Antibody variants against the energy transducer TonB

A lysine at the end of a strand marks this site on Mailhella TonB: in the starting model, the antibody's light chain meets it with an aromatic ring, a salt bridge and a backbone hydrogen bond. The heavy chain covers a helix and another strand. All structures and binding outcomes described here are computed, not measured.

Target sequence: MEKAEKGRESEVLAVLLQAVEKHKRYPRQGRRSGAEGTCTLMVQVGGDGRVVSCTLAKVSGRSVLDAAAKRLGEKLVGLDVGSSGALKVLIPVHYRLTDR

Starting Fv: VH: QVQLVESGGGVVRPGRSLRLSCAASGFTFRYYEMNWVRQAPGKGLEWVAYISYNSSETYYRDSVKGRFTISRDDSKNTLYLQMNSLRTEDTAVYYCARQSLGLSSGGPPITALDVWGLGTTVTVSS VL: DIVMTQSPLSLSVTPGEPASISCRSSQSLLEPNGFIFLDWYLQKPGHSPQLLIYLASNRFSGVPDRFSGSGSGTEYTLKISRVEAEDVGVYYCMQIGPDSYTFGQGTKLEIK

Binder residues carry HC or LC for the heavy or light chain, and residues without a prefix are the target's. Numbering is sequential along each chain. Each step is compared with the parent sequence, the best design up to that point.

The first step, LC F37R, replaces a ring that rests against target A57 and K58. It is predicted to destabilize the complex greatly, and no reliable pose emerges. Arginine probably sacrifices packing while placing a positive charge beside the lysine.

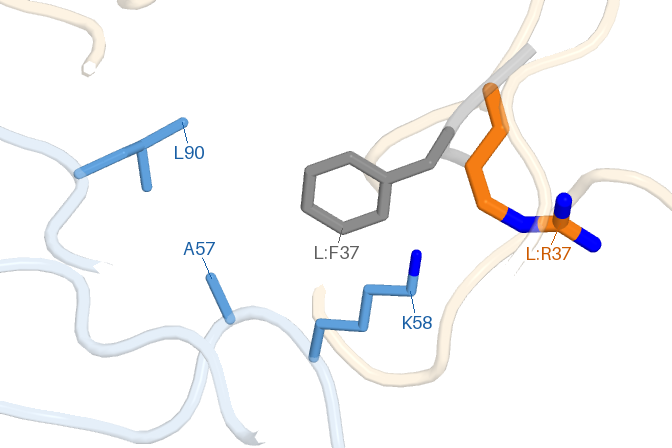
LC F37R beside target A57, K58 and L90, with the old side chain gray, the new one orange and target residues blue. Dashes in these pictures mark polar contacts in a single prediction; the text follows the consensus of the predictions, so the two can differ.

HC L103F + LC E31D alters a leucine nestled among target E9, V12, L13 and V89, and a glutamate that pairs with K58 and hydrogen-bonds to the V59 backbone. The prediction is a large destabilization, with the binding mode unresolved. The ring may be too bulky or the aspartate too short.

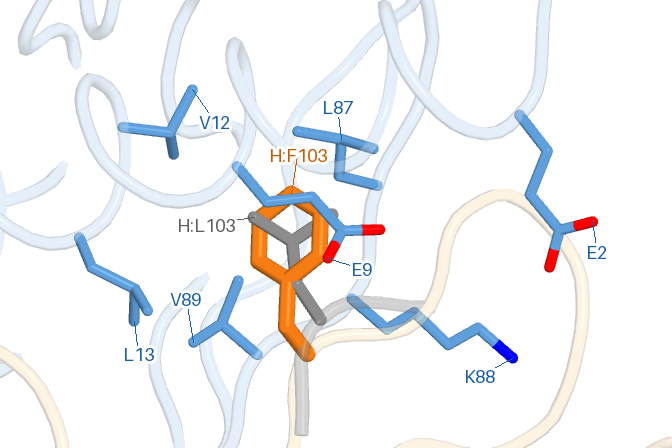
HC L103F among target E9, V12, L13 and V89.

LC E31R changes that same K58 partner on its own. This is predicted to destabilize the complex severely. There is no trustworthy structure to inspect, but repulsion between arginine and the lysine is a likely cause.

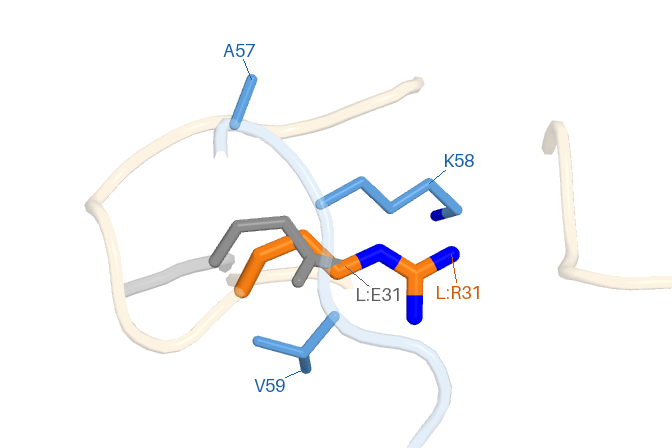
LC E31R overlaid on the parent pose, near target A57, K58 and V59.

HC Y53Q + HC L103E replaces a tyrosine that lies on target L17 and hydrogen-bonds to E21, along with the leucine between helix and strand. The pair is predicted to destabilize the complex, and its placement is uncertain. Both mutations remove nonpolar surface, and the glutamate may also repel E9.

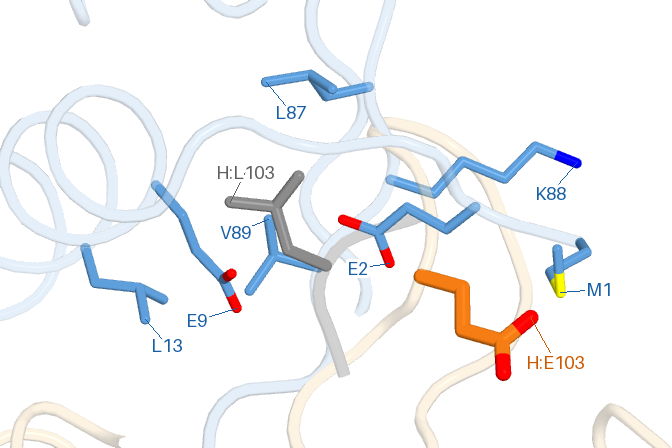
HC L103E overlaid on the parent pose, near target E9, L13 and V89.

HC E57S + HC T111F changes a glutamate lying against target H94 and R96 and a threonine that only grazes L90. It is predicted to stabilize the complex greatly and becomes the parent sequence. Serine keeps both contacts, phenylalanine settles onto L90, and HC E33 gains a hydrogen bond to H94. Covering the hydrophobic L90 is a plausible explanation, though neither mutation is tested alone.

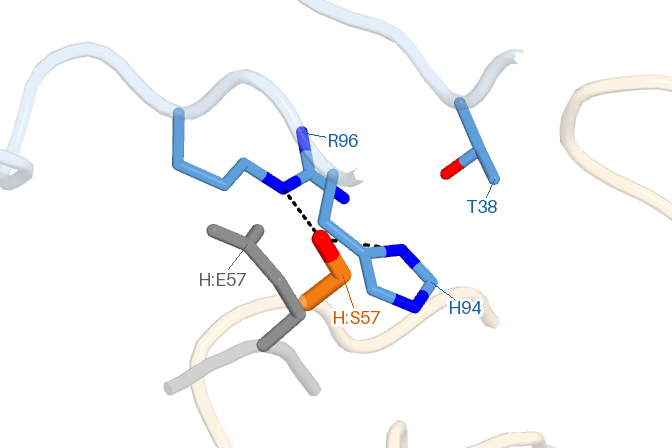
HC E57S with target T38, H94 and R96.

LC E31Y + LC F37L changes both side chains that flank target K58, with the phenylalanine now also reaching L90. Strong destabilization is predicted, without a dependable pose. Giving up the acid and the close-fitting ring together probably leaves the lysine poorly accommodated.

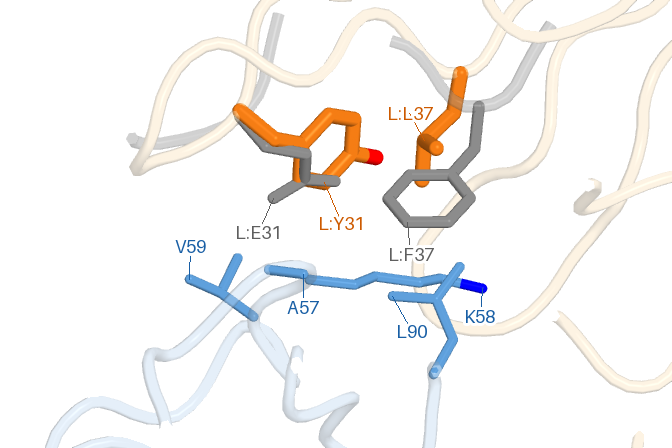
LC E31Y + LC F37L around target A57, K58, V59 and L90.

HC T28L + HC E33Y replaces residues that hydrogen-bond to target S10 and H94, respectively. Predicted stability is essentially unchanged, so the parent sequence stays. Leucine leans on S10, while tyrosine contacts P92 and H94 and bonds to the latter. H94 also trades its bond with HC Y50 for one with HC Y59, so gains and losses may cancel.

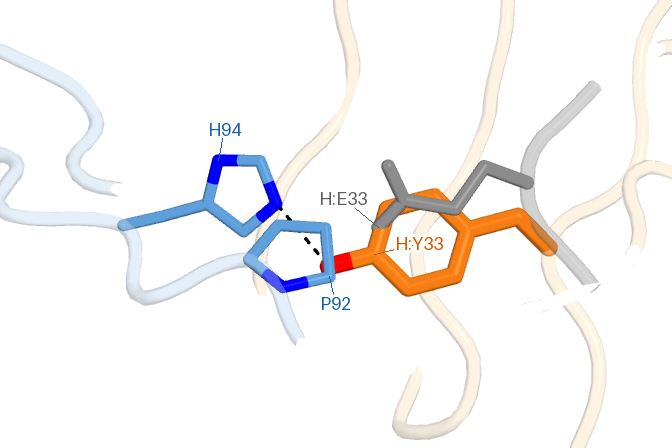
HC E33Y next to target P92 and H94.

HC S57D + LC E31D puts aspartate in place of the serine against target H94 and R96 and of the glutamate paired with K58. The step is predicted to destabilize the complex. HC D57 loses R96, and LC D31 keeps its bond to the V59 backbone but not the salt bridge. Shorter reach may matter, although the HC E33 bond to H94 and the HC L101 contact with P92 also disappear.

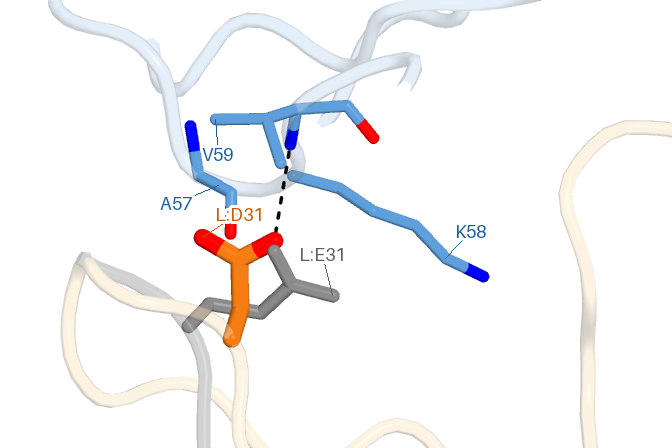
LC E31D beside target A57, K58 and V59.

HC S104D + LC F37M changes a serine bonded backbone to backbone with target K88 and the ring over A57, K58 and L90. The complex is predicted to be destabilized. Aspartate merely brushes L87 and K88, methionine retains only K58, and the LC E31 salt bridge is among the other losses. A looser hold on both strands probably outweighs new packing by HC Y53 and HC F111.

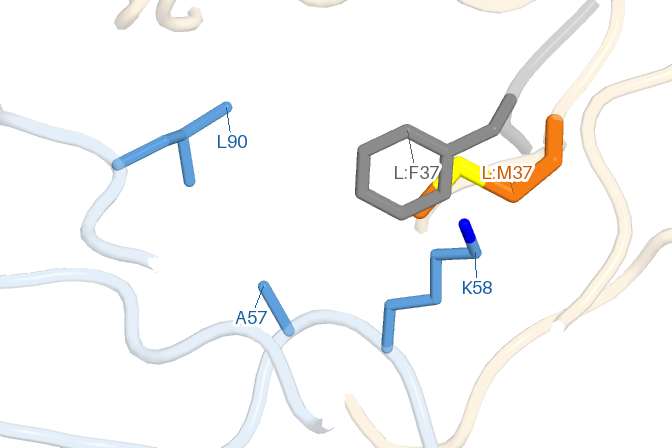
LC F37M with target A57, K58 and L90.

LC P98S replaces a proline that, in this parent sequence, sits against target S60. The mutation is predicted to stabilize the complex and is carried forward. Serine itself hardly reaches K58, but LC D99 now hydrogen-bonds to T38 and HC Y59 to H94, suggesting that a freer loop lets the interface resettle. The losses include the LC E31 salt bridge, so that ion pair appears dispensable.

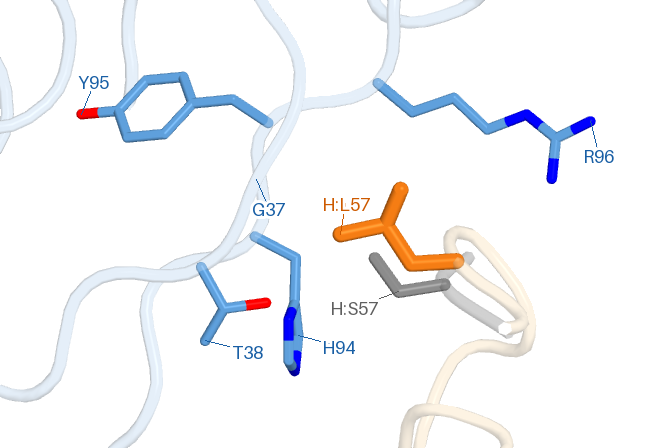
HC S57L near target G37, H94 and R96.

I need to correct the order here: that paragraph on LC P98S belongs after the step below, which is made from the parent sequence still carrying LC P98.

HC T28N + HC S57L replaces the threonine bonded to target S10 and the serine against H94 and R96. It is predicted to leave stability about the same and is not kept. Asparagine rests on S10, leucine adds G37, and the HC S56 backbone bonds to R96. HC Y59 loses T38 and R96, which may offset those gains.

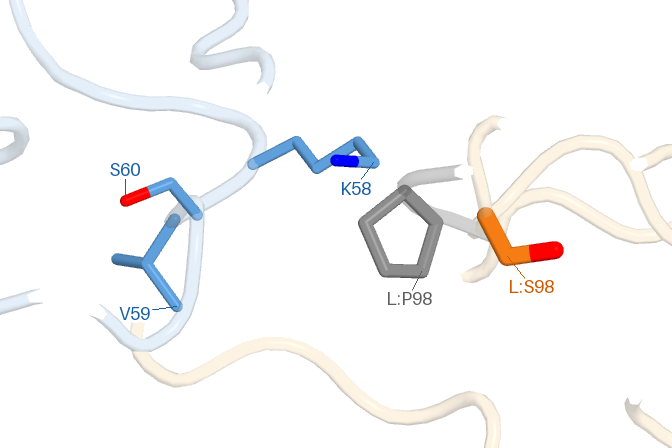
LC P98S near target K58, V59 and S60.

On the parent sequence with LC S98, HC S57Y + HC L101G changes a serine now touching only target H94 and a leucine that skims L13, V89, L90 and P92. The pair is predicted to stabilize the complex and is adopted. Tyrosine lies along H94, R96 and D99 and hydrogen-bonds to K24 and D99, while glycine makes little contact. The tyrosine's reach is the visible gain, but glycine may also relax its loop.

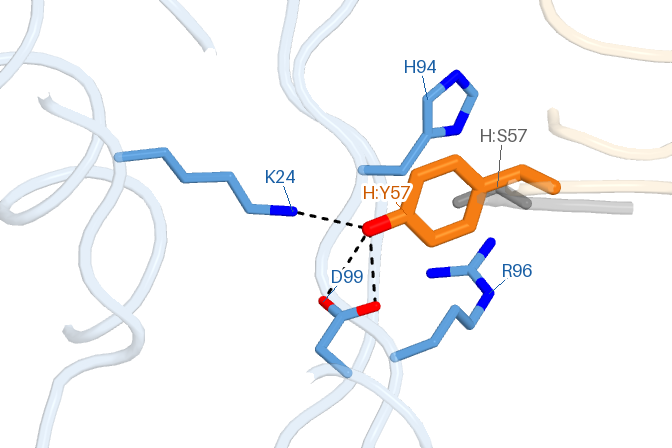
HC S57Y among target K24, H94, R96 and D99.

HC N54H + HC L103R replaces an asparagine bonded to target E21 and the leucine enclosed by E9, V12, L13, L87 and V89. Predicted destabilization is large, and no credible pose results. A long, charged side chain probably fits badly in that mostly nonpolar pocket.

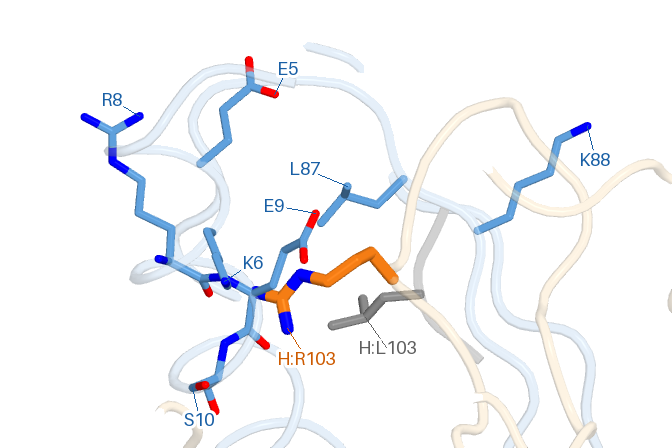
HC L103R overlaid on the parent pose, near target E9, L87 and K88.

HC N54H + LC G97Q combines the same mutation at the E21 contact with one at a glycine whose backbone bonds to K58. This is predicted to destabilize the complex. Glutamine preserves the backbone bond, whereas histidine touches E21 without hydrogen bonding, a likely cost. The milder result suggests that HC L103R adds damage in the preceding step.

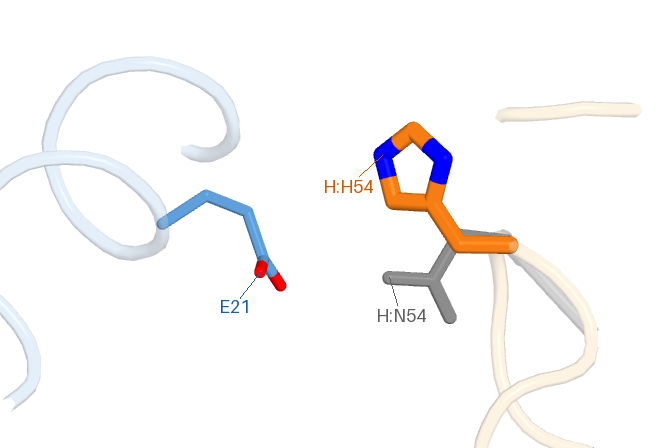
HC N54H beside target E21.

HC F111M + LC N33K changes the ring on target L90 and P92 and an asparagine bonded to the L56 backbone. The predicted effect is neutral, and the parent sequence stands. Methionine covers the same two residues, while lysine scarcely meets L56. Hydrophobic bulk may therefore suffice at HC 111.

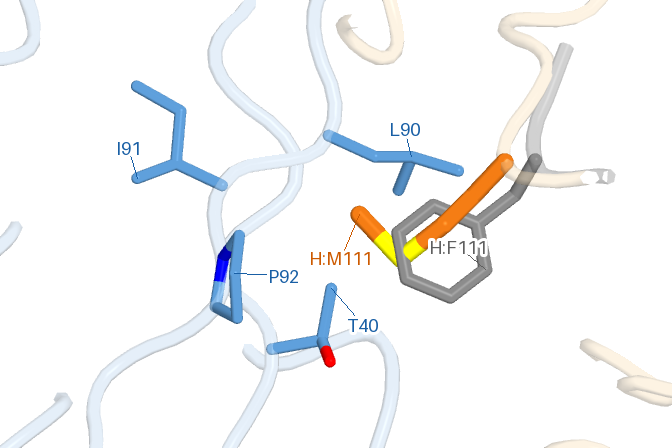
HC F111M with target T40, L90, I91 and P92.

HC G102D + HC S105N alters two lightly engaged loop residues, the glycine near target K88, V89 and L90 and the serine near A86 and L87. It is predicted to destabilize the complex sharply, leaving the pose undetermined. Such faint contacts do not explain this, though the loop may need glycine's small size or flexibility.

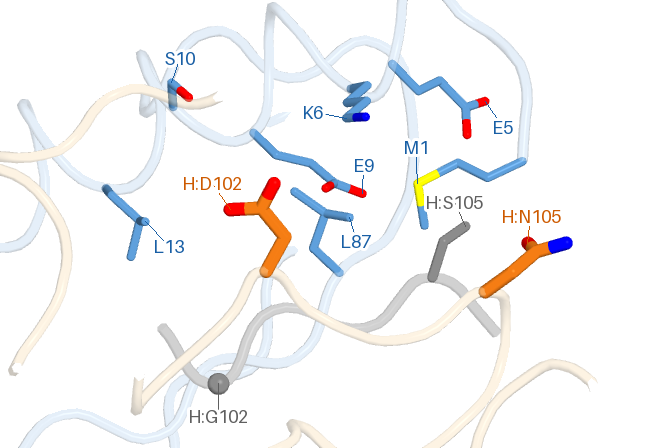
HC G102D + HC S105N overlaid on the parent pose, near target E9, S10, L13 and L87.

The best design overall carries HC E57Y + HC L101G + HC T111F + LC P98S. Its modelled interface is confident, and its complex is predicted to be far more stable than the starting one.

Best Fv: VH: QVQLVESGGGVVRPGRSLRLSCAASGFTFRYYEMNWVRQAPGKGLEWVAYISYNSSYTYYRDSVKGRFTISRDDSKNTLYLQMNSLRTEDTAVYYCARQSGGLSSGGPPIFALDVWGLGTTVTVSS VL: DIVMTQSPLSLSVTPGEPASISCRSSQSLLEPNGFIFLDWYLQKPGHSPQLLIYLASNRFSGVPDRFSGSGSGTEYTLKISRVEAEDVGVYYCMQIGSDSYTFGQGTKLEIK

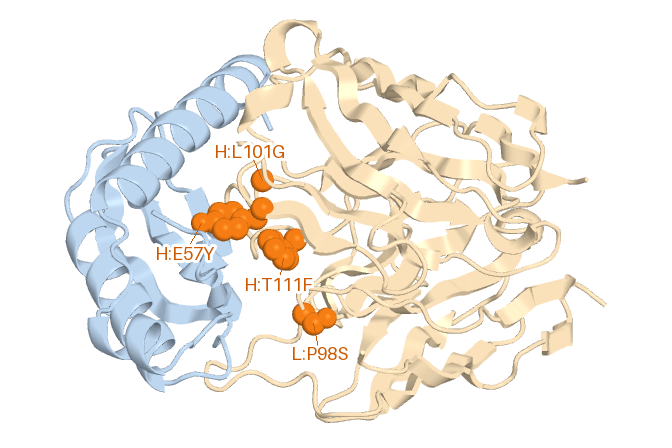
The whole final complex, with the target pale blue, the binder pale orange and side chains that differ from the start as orange spheres.

The predictions favor leucine at HC 103 in the pocket between helix and strand, with HC G102 and the HC S104 backbone bond to K88 preserved. Around K58 they favor LC F37 for packing and LC E31, even without its salt bridge. Target L90 and P92 suit a large hydrophobic residue at HC 111, and E21 suits hydrogen bonds from HC Y53 and HC N54. Serine is preferred to proline at LC 98, and tyrosine at HC 57, tested only with HC G101, spans the polar patch around H94. The predictions argue against arginine beside K58 and, from paired mutations only, against charged or aromatic residues at HC 103 and aspartate on either side of it.